The target is a family 4 glycosyltransferase from Aeromonas, and the sequence used may represent just one of its domains. The binder is a nanobody (VHH), with both chains numbered sequentially rather than by an antibody scheme. All structures and binding outcomes here are computational predictions, and none has been measured.

Target sequence: MKKRCFNLAFIGRLDRHQKGLDFLTDVMKIVSERDDKFNYKLDVIGDGPYKNELIEQLSSVCNYSSNFSFCFHGWVENASNLMSQFDLIILPSRVEGIPTVLIEAIKNKVNIVAFNIDGVNKVLGPESLVTCFDTSMMADRIIDFCLSNIVTGYDKDYVDMLLNKDRFISEVFDAFNLSED

Starting nanobody: QVQLVESGGGLVQAGGSLRLSCAVSGRTDSILIMGWFRQAPGKEREFVAGIFWESGKTYVADSAKGRFTISRDNAKNSVYLQMDSLKPEDTALYYCAAIREGVIIVIGRAENYVYWGQGTQVTVSS

Backbone model:
Amino acid sequence: MKKRCFNLAFIGRLDRHQKGLDFLTDVMKIVSERDDKFNYKLDVIGDGPYKNELIEQLSSVCNYSSNFSFCFHGWVENASNLMSQFDLIILPSRVEGIPTVLIEAIKNKVNIVAFNIDGVNKVLGPESLVTCFDTSMMADRIIDFCLSNIVTGYDKDYVDMLLNKDRFISEVFDAFNLSED
Amino acid sequence: QVQLVESGGGLVQAGGSLRLSCAVSGRTDSILIMGWFRQAPGKEREFVAGIFWESGKTYVADSAKGRFTISRDNAKNSVYLQMDSLKPEDTALYYCAAIREGVIIVIGRAENYVYWGQGTQVTVSS
Repeated sequence: MKKRCFNLAFIGRLDRHQKGLDFLTDVMKIVSERDDKFNYKLDVIGDGPYKNELIEQLSSVCNYSSNFSFCFHGWVENASNLMSQFDLIILPSRVEGIPTVLIEAIKNKVNIVAFNIDGVNKVLGPESLVTCFDTSMMADRIIDFCLSNIVTGYDKDYVDMLLNKDRFISEVFDAFNLSED
Repeated sequence: QVQLVESGGGLVQAGGSLRLSCAVSGRTDSILIMGWFRQAPGKEREFVAGIFWESGKTYVADSAKGRFTISRDNAKNSVYLQMDSLKPEDTALYYCAAIREGVIIVIGRAENYVYWGQGTQVTVSS
């Protein structure tokens, strides 16, 4: 019988600075070091200039940590259809507007962990927000979400306002799949 | 859709050198990592060295570090394993293998490699 494996995901443009992909490698290393009782798989969905460096850095984590693995998918049409496969979405961004992945995760009732940045902090409840830019705390929060019954809360009034104003835009973005990245 | 063909194996005396080649053909645009593995009789396949297809960054197993060098020739779509200071314990069937997009990526783990060559024999006499 194999150990439980938690399915984590990053979904978005592979831009090092804006999306905080330099943080992502460090976070996954810390997660694998702090919890050796379970396995963690990171699915990376997207494309961008940091692709090859990210794959190399995540591969280095796998060399040191037997409980970590990752899968790179590239750009995927209709990535929202994949949301139910994931236990947790990781959004380590330094800067966001209104990220499509955030709205899609809420629609699909998928948990999220993010740094406490402007925009994101108007949507997500405090259980999903991590002090910027503390990768150690983000790793602990990921483990907490995986090991417990924590559920991502969100500001219902704010999200309802966004969806009411953006229902046409949301339908256009769904047609382009993850094109907002 | 990706084909891998190894060559360059043979018999060599201890302390000698060999250069293995792996010709890569087919749809190479999805390849992320190329690796060399070896298998001695009665043993499991063992990771020897790996190379990231695009960047050329390399990883070498501890047993081969300082003696073996993996490299890639972009113009020939080929991957090489230069083996120096060979020892009798390096005797094995050597395989070229590849990891593609869409699979779990662990550079040292054979079960994550999707494409495999037929192997080329290296025999190191004492």

The site combines a helical stretch of the target, from Lys51 to Asn63, with the neighboring strand from Ser69 to Phe72. In the starting model, the binder's CDR2 faces the helix, CDR3 runs along the strand, and Leu32 of CDR1 meets both. Each variant is made from and compared with the current lead, initially the starting nanobody.

V103S, in CDR3, leaves predicted binding essentially unchanged. Valine and serine both only graze target Phe70, Cys71 and Phe72, which suggests that the hydrophobic character of valine contributes little here. Val103 is retained.

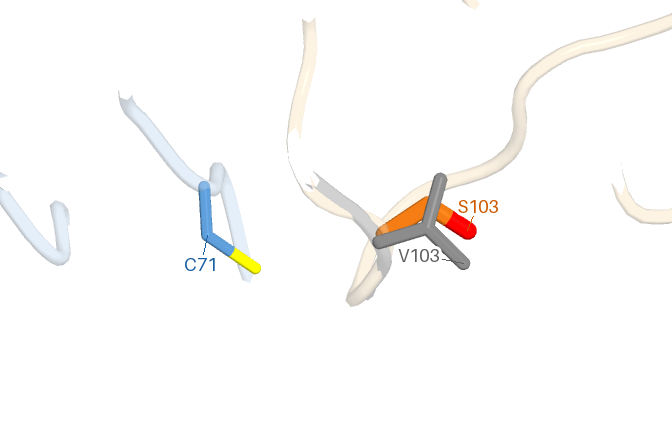
V103S near target Cys71, with the old side chain in gray, the new one in orange and target residues in blue. Each close-up shows one of several predicted models, with close polar atoms joined by dashes; the text counts only contacts that most of the models share.

F52L, in CDR2, underperforms in silico. The binder's Phe52 rests against Ile55, Glu56 and Ser59 of the target helix, whereas the leucine variant cannot be placed reliably on the target. Leucine is also hydrophobic, but it may lack the broad, flat surface needed to cover this patch.

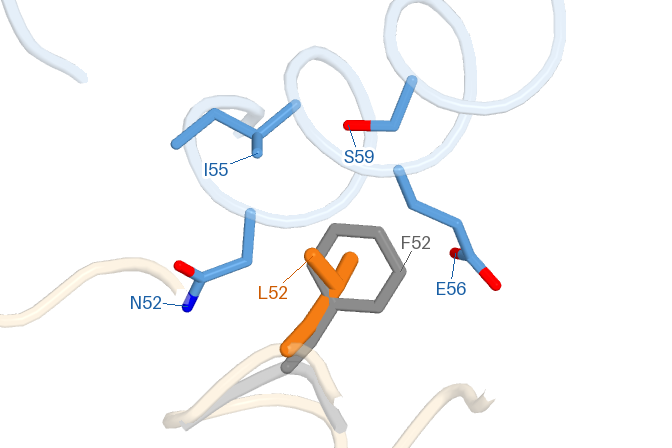
F52L with target Asn52, Ile55, Glu56 and Ser59.

L32Y, in CDR1, is strongly disfavored by the calculation. Leu32 contacts target Ile55 and Phe72, bridging helix and strand, and with tyrosine the binding geometry becomes uncertain. A bulky ring with a polar tip probably fits poorly against this nonpolar pair.

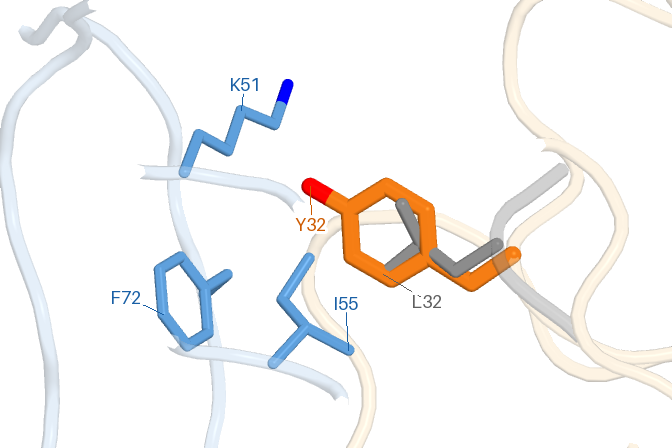
L32Y with target Lys51, Ile55 and Phe72.

E54G, in CDR2, is expected to help, and the variant becomes the current lead. Glu54 lies against target Asn52, while glycine makes only a glancing contact with it. The lost contact does not explain the gain. Glycine may ease the loop's turn, or it may help to remove a negative charge from a loop that faces target Glu56.

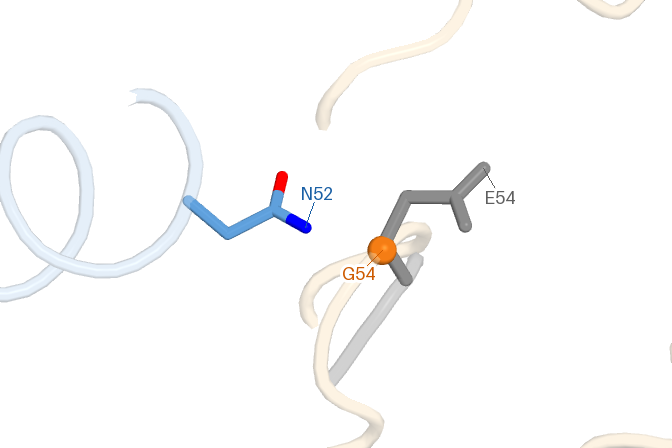
E54G beside target Asn52.

With E101Q, in CDR3, predicted binding stays about level. Glu101 forms a salt bridge with target Lys51 and leans on Phe72. Glutamine keeps the Phe72 contact and trades the salt bridge for a hydrogen bond to the backbone of His73. The charge therefore appears dispensable, or its loss is offset by the new bond. The lead keeps Glu101.

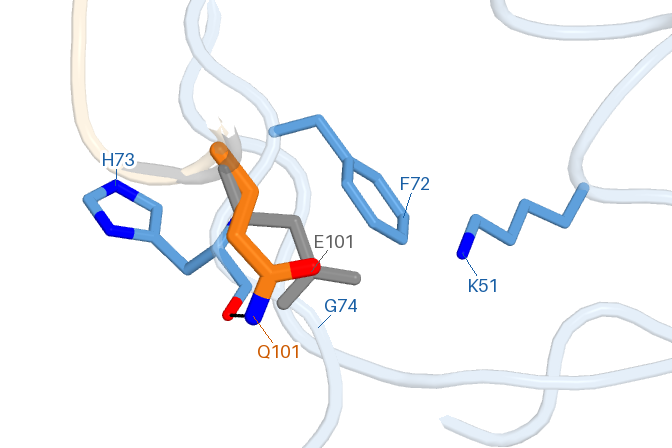
E101Q with target Lys51, Phe72, His73 and Gly74.

K57H in CDR2 and I105L in CDR3 together are expected to hurt badly. In the lead, Lys57 lies against target Glu56, while Ile105 makes a backbone hydrogen bond with Phe70 and side-chain contacts with Phe70 and Phe72. The variant has no dependable binding geometry. Histidine is shorter than lysine and mostly uncharged, and leucine lacks the beta branching that suits strands, so either change could be responsible.

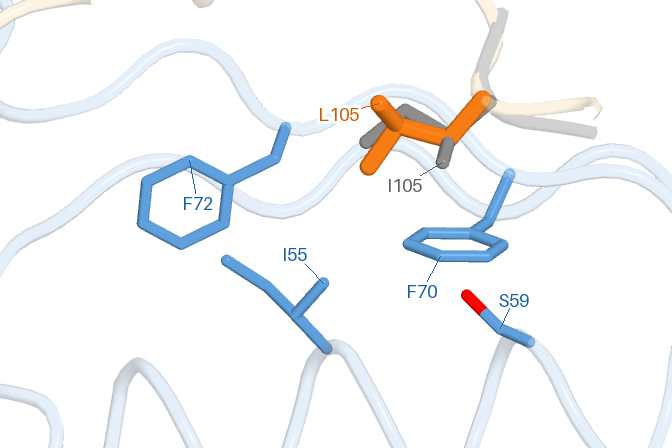
I105L with target Ile55, Ser59, Phe70 and Phe72.

V106H, in CDR3, outperforms the current lead in silico by a wide margin and replaces it. Val106 has no persistent contact with the target, but histidine reaches Cys62 near the end of the helix. The longer side chain plausibly adds an anchor point, with a ring that offers both a contact surface and hydrogen-bonding nitrogens.

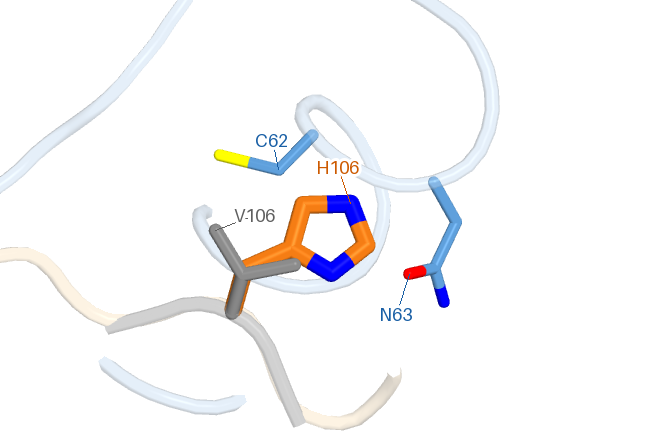
V106H with target Cys62 and Asn63.

Predicted binding is reduced by V103L in CDR3. Like valine, leucine merely brushes target Phe70, Cys71 and Phe72, so the contacts do not account for the decline. Given that serine was tolerated earlier, extra bulk may be a burden at this position.

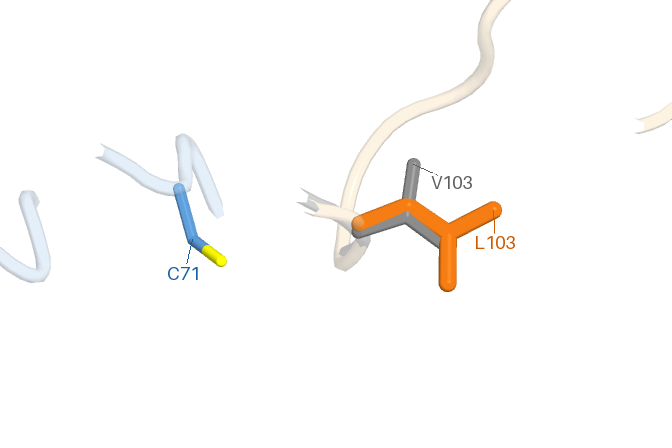
V103L near target Cys71.

The CDR2 variant F52E is expected to be a much weaker binder. The aromatic ring that covers target Ile55, Glu56 and Ser59 is gone, and the modelled complex is no longer well defined. Beyond losing that surface, glutamate would put a negative charge next to both nonpolar Ile55 and acidic Glu56, a likely reason for so large a drop.

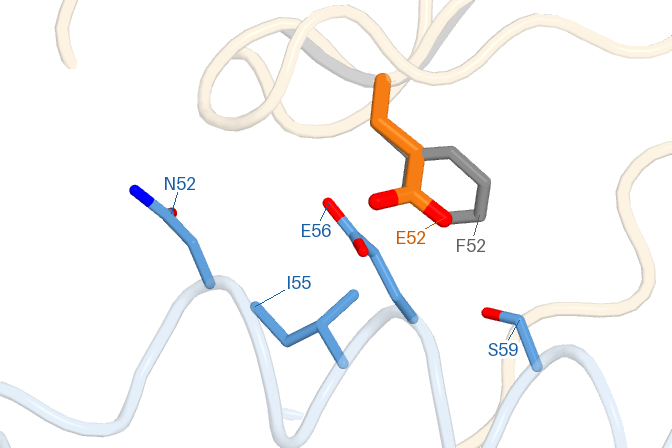
F52E, superimposed on the earlier design's pose, with target Asn52, Ile55, Glu56 and Ser59.

The combination of L32I in CDR1 and Y59Q in CDR2 is favored by the calculation and becomes the current lead. Ile32 preserves the hydrophobic contacts of leucine with target Ile55 and Phe72. Tyr59 only skims Ser60 and Asn63 in the preceding lead, whereas Gln59 hydrogen-bonds to Asn63, a natural pairing of two amides. Elsewhere, binder Ile104 settles against target Cys71, and the salt bridge from binder Glu101 to Lys51 disappears. The new hydrogen bond may contribute, but neither change is tested alone, so the credit cannot be divided.

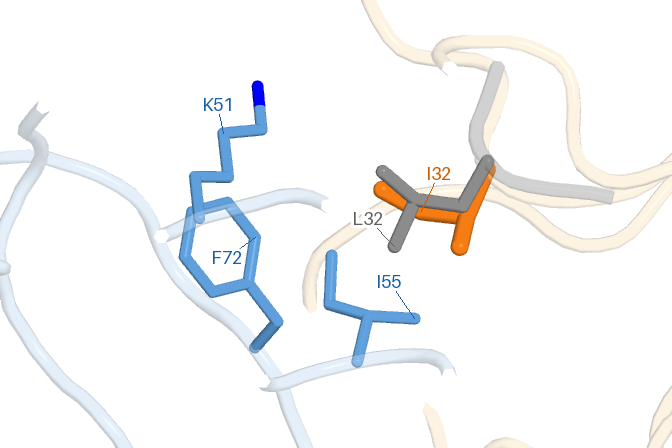
L32I with target Lys51, Ile55 and Phe72.

F52L, now made in this lead, is expected to hurt. Leucine retains contact with target Glu56 but loses Ile55 and Ser59, and the hydrogen bond from binder Ser55 to Glu56 is also lost. The Glu101 salt bridge to target Lys51 returns without making up the difference. This supports the inference that leucine covers too little of the helix.

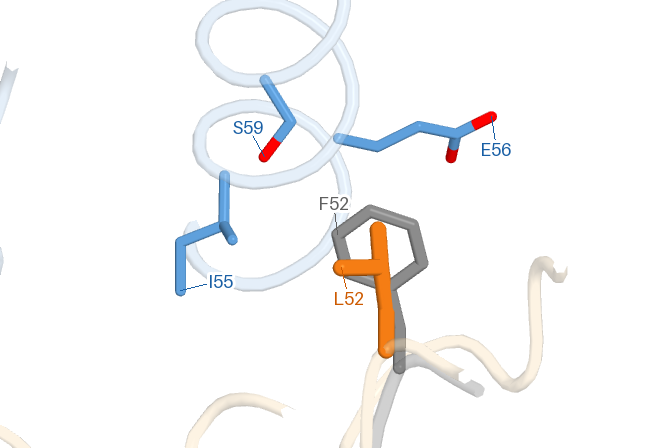
F52L with target Ile55, Glu56 and Ser59.

I104V, in CDR3, makes no appreciable difference to predicted binding. Ile104 sits against target Cys71, while the shorter valine has only fleeting contacts with Lys41, Ser69, Phe70 and Cys71. The salt bridge between binder Glu101 and target Lys51 reappears. Either the Cys71 contact is worth little or the two effects cancel, and Ile104 stays.

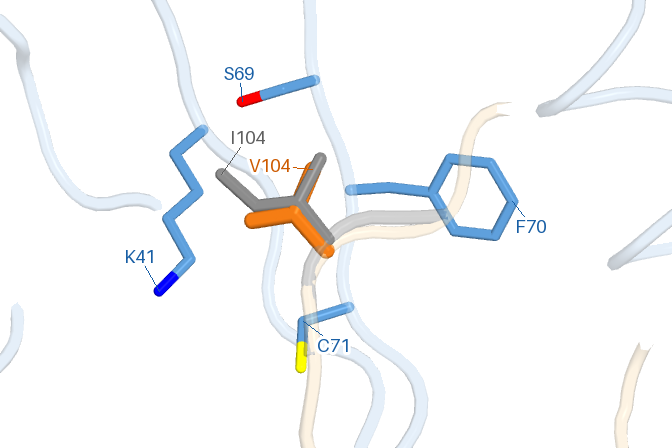
I104V with target Lys41, Ser69, Phe70 and Cys71.

The calculation is similarly indifferent to E101N in CDR3. Glu101 has no salt bridge in this lead, and asparagine maintains its contact with target Phe72. As with glutamine, a neutral amide seems to serve as well as the acid. The lead is unchanged.

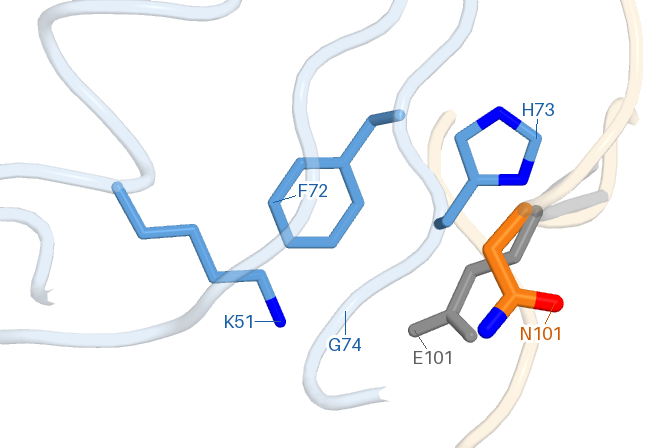
E101N with target Lys51, Phe72, His73 and Gly74.

F52W in CDR2, paired with E101D in CDR3, underperforms severely in silico. Trp52 touches and hydrogen-bonds to target Ser59 but gives up the Ile55 and Glu56 contacts of phenylalanine, while Asp101 still meets Phe72. Binder His106 also loses a hydrogen bond that it makes to the backbone of target Cys62 in the lead. Since position 101 accepts the similarly sized asparagine, an oversized ring at 52 is the likelier cause, although the pair does not isolate it.

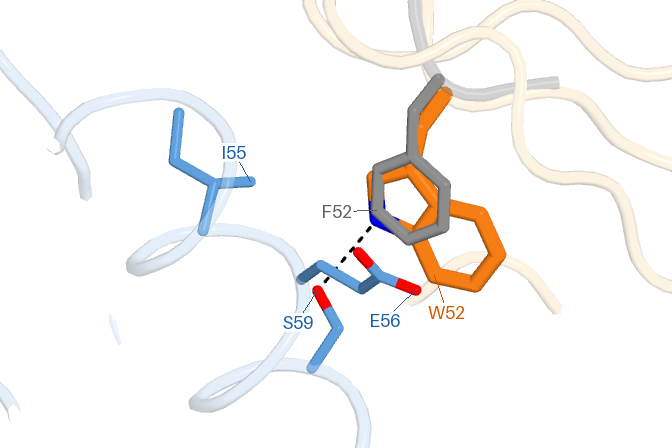
F52W with target Ile55, Glu56 and Ser59.

Predicted binding falls sharply with G102E and I105T, both in CDR3. In the lead, Gly102 and Ile105 form backbone hydrogen bonds with target Phe72 and Phe70, respectively, tying the loop to the strand. The variant cannot be positioned with any certainty. Glutamate may crowd the close approach that glycine allows, and threonine offers less nonpolar surface to the phenylalanines, but their separate effects are unknown.

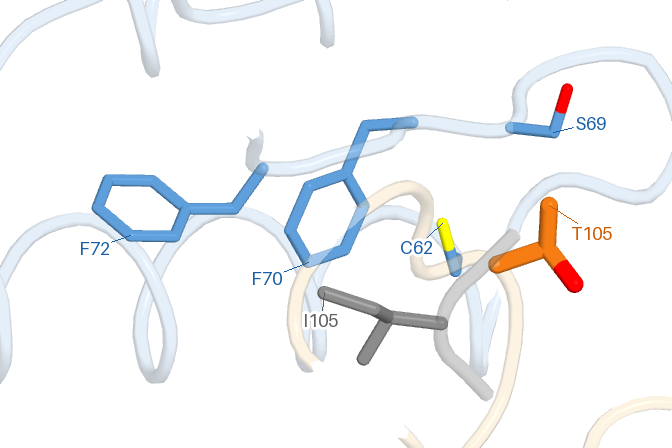
I105T, superimposed on the earlier design's pose, with target Cys62, Ser69, Phe70 and Phe72.

The calculation heavily disfavors E101W with G102N, both in CDR3. Where Glu101 touches target Phe72, tryptophan spreads over Lys51, Phe72, His73 and Gly74. Asn102 preserves the backbone bond to Phe72 and adds a hydrogen bond to His73, while binder Ile104 loses its contact with Cys71. These mostly richer contacts do not explain the result. One or both larger residues may strain the loop.

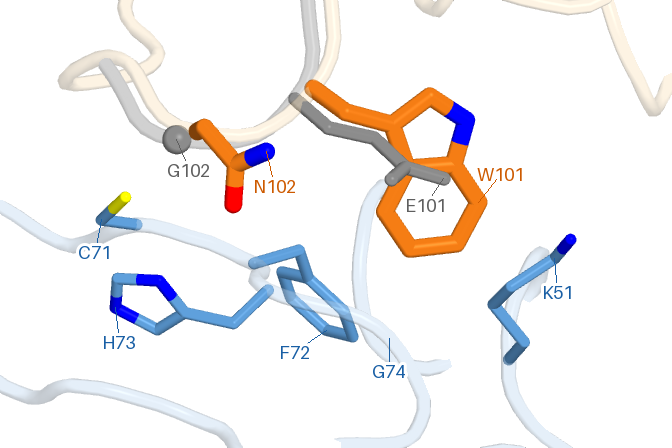
E101W and G102N with target Lys51, Cys71, Phe72, His73 and Gly74.

S55P, in CDR2, is expected to give a far weaker binder. Ser55 hydrogen-bonds to target Glu56, whereas proline simply rests against Asn52 and Glu56. The salt bridge from binder Glu101 to target Lys51 returns but does not rescue the variant. Proline has no hydrogen-bond donor and restricts the backbone, and both properties could matter in this turn.

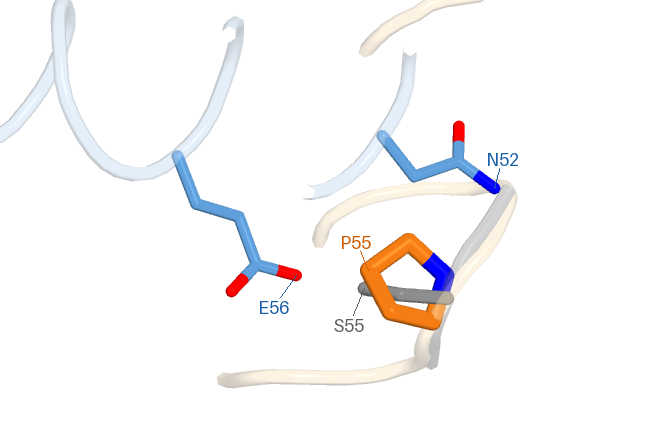
S55P with target Asn52 and Glu56.

The best design overall carries L32I, E54G, Y59Q and V106H. Its interface is modelled with confidence, and its predicted binding is greatly improved over that of the starting nanobody.

Final nanobody: QVQLVESGGGLVQAGGSLRLSCAVSGRTDSIIIMGWFRQAPGKEREFVAGIFWGSGKTQVADSAKGRFTISRDNAKNSVYLQMDSLKPEDTALYYCAAIREGVIIHIGRAENYVYWGQGTQVTVSS

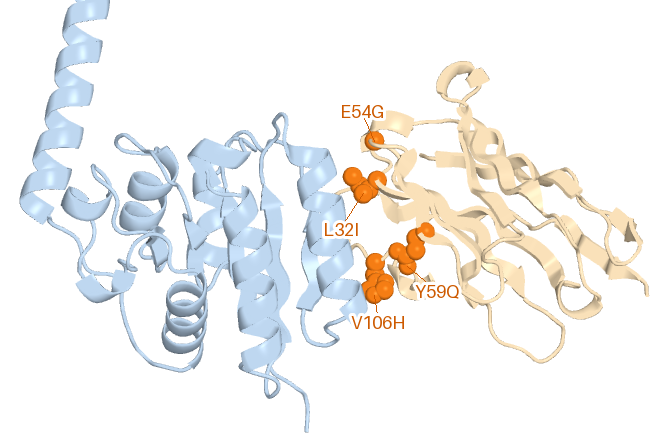
The final complex, with the target in pale blue, the binder in pale orange and side chains that differ from the start as orange spheres.

For this target, the predictions favor a binder that holds the helix and the adjacent strand together. At the center, they favor an aliphatic residue, leucine or isoleucine, at binder position 32 against target Ile55 and Phe72, and phenylalanine at 52 across Ile55, Glu56 and Ser59. Along the strand, the preferred design keeps Gly102 and Ile105 with their backbone bonds to Phe72 and Phe70, although these residues were only ever changed in pairs. Along the helix, it has glycine at 54, Ser55 and Lys57 facing target Glu56, and Gln59 bonded to Asn63. Histidine at 106, which touches Cys62 and bonds to its backbone, gives the largest predicted gain.

There is some latitude in CDR3, where position 101 accepts glutamate, glutamine or asparagine, 103 accepts valine or serine, and 104 accepts isoleucine or valine. The salt bridge to target Lys51 appears optional. The calculations argue against tyrosine at 32, leucine or glutamate at 52, proline at 55 and leucine at 103, and, less certainly, against tryptophan at 52 and added bulk at 101 and 102.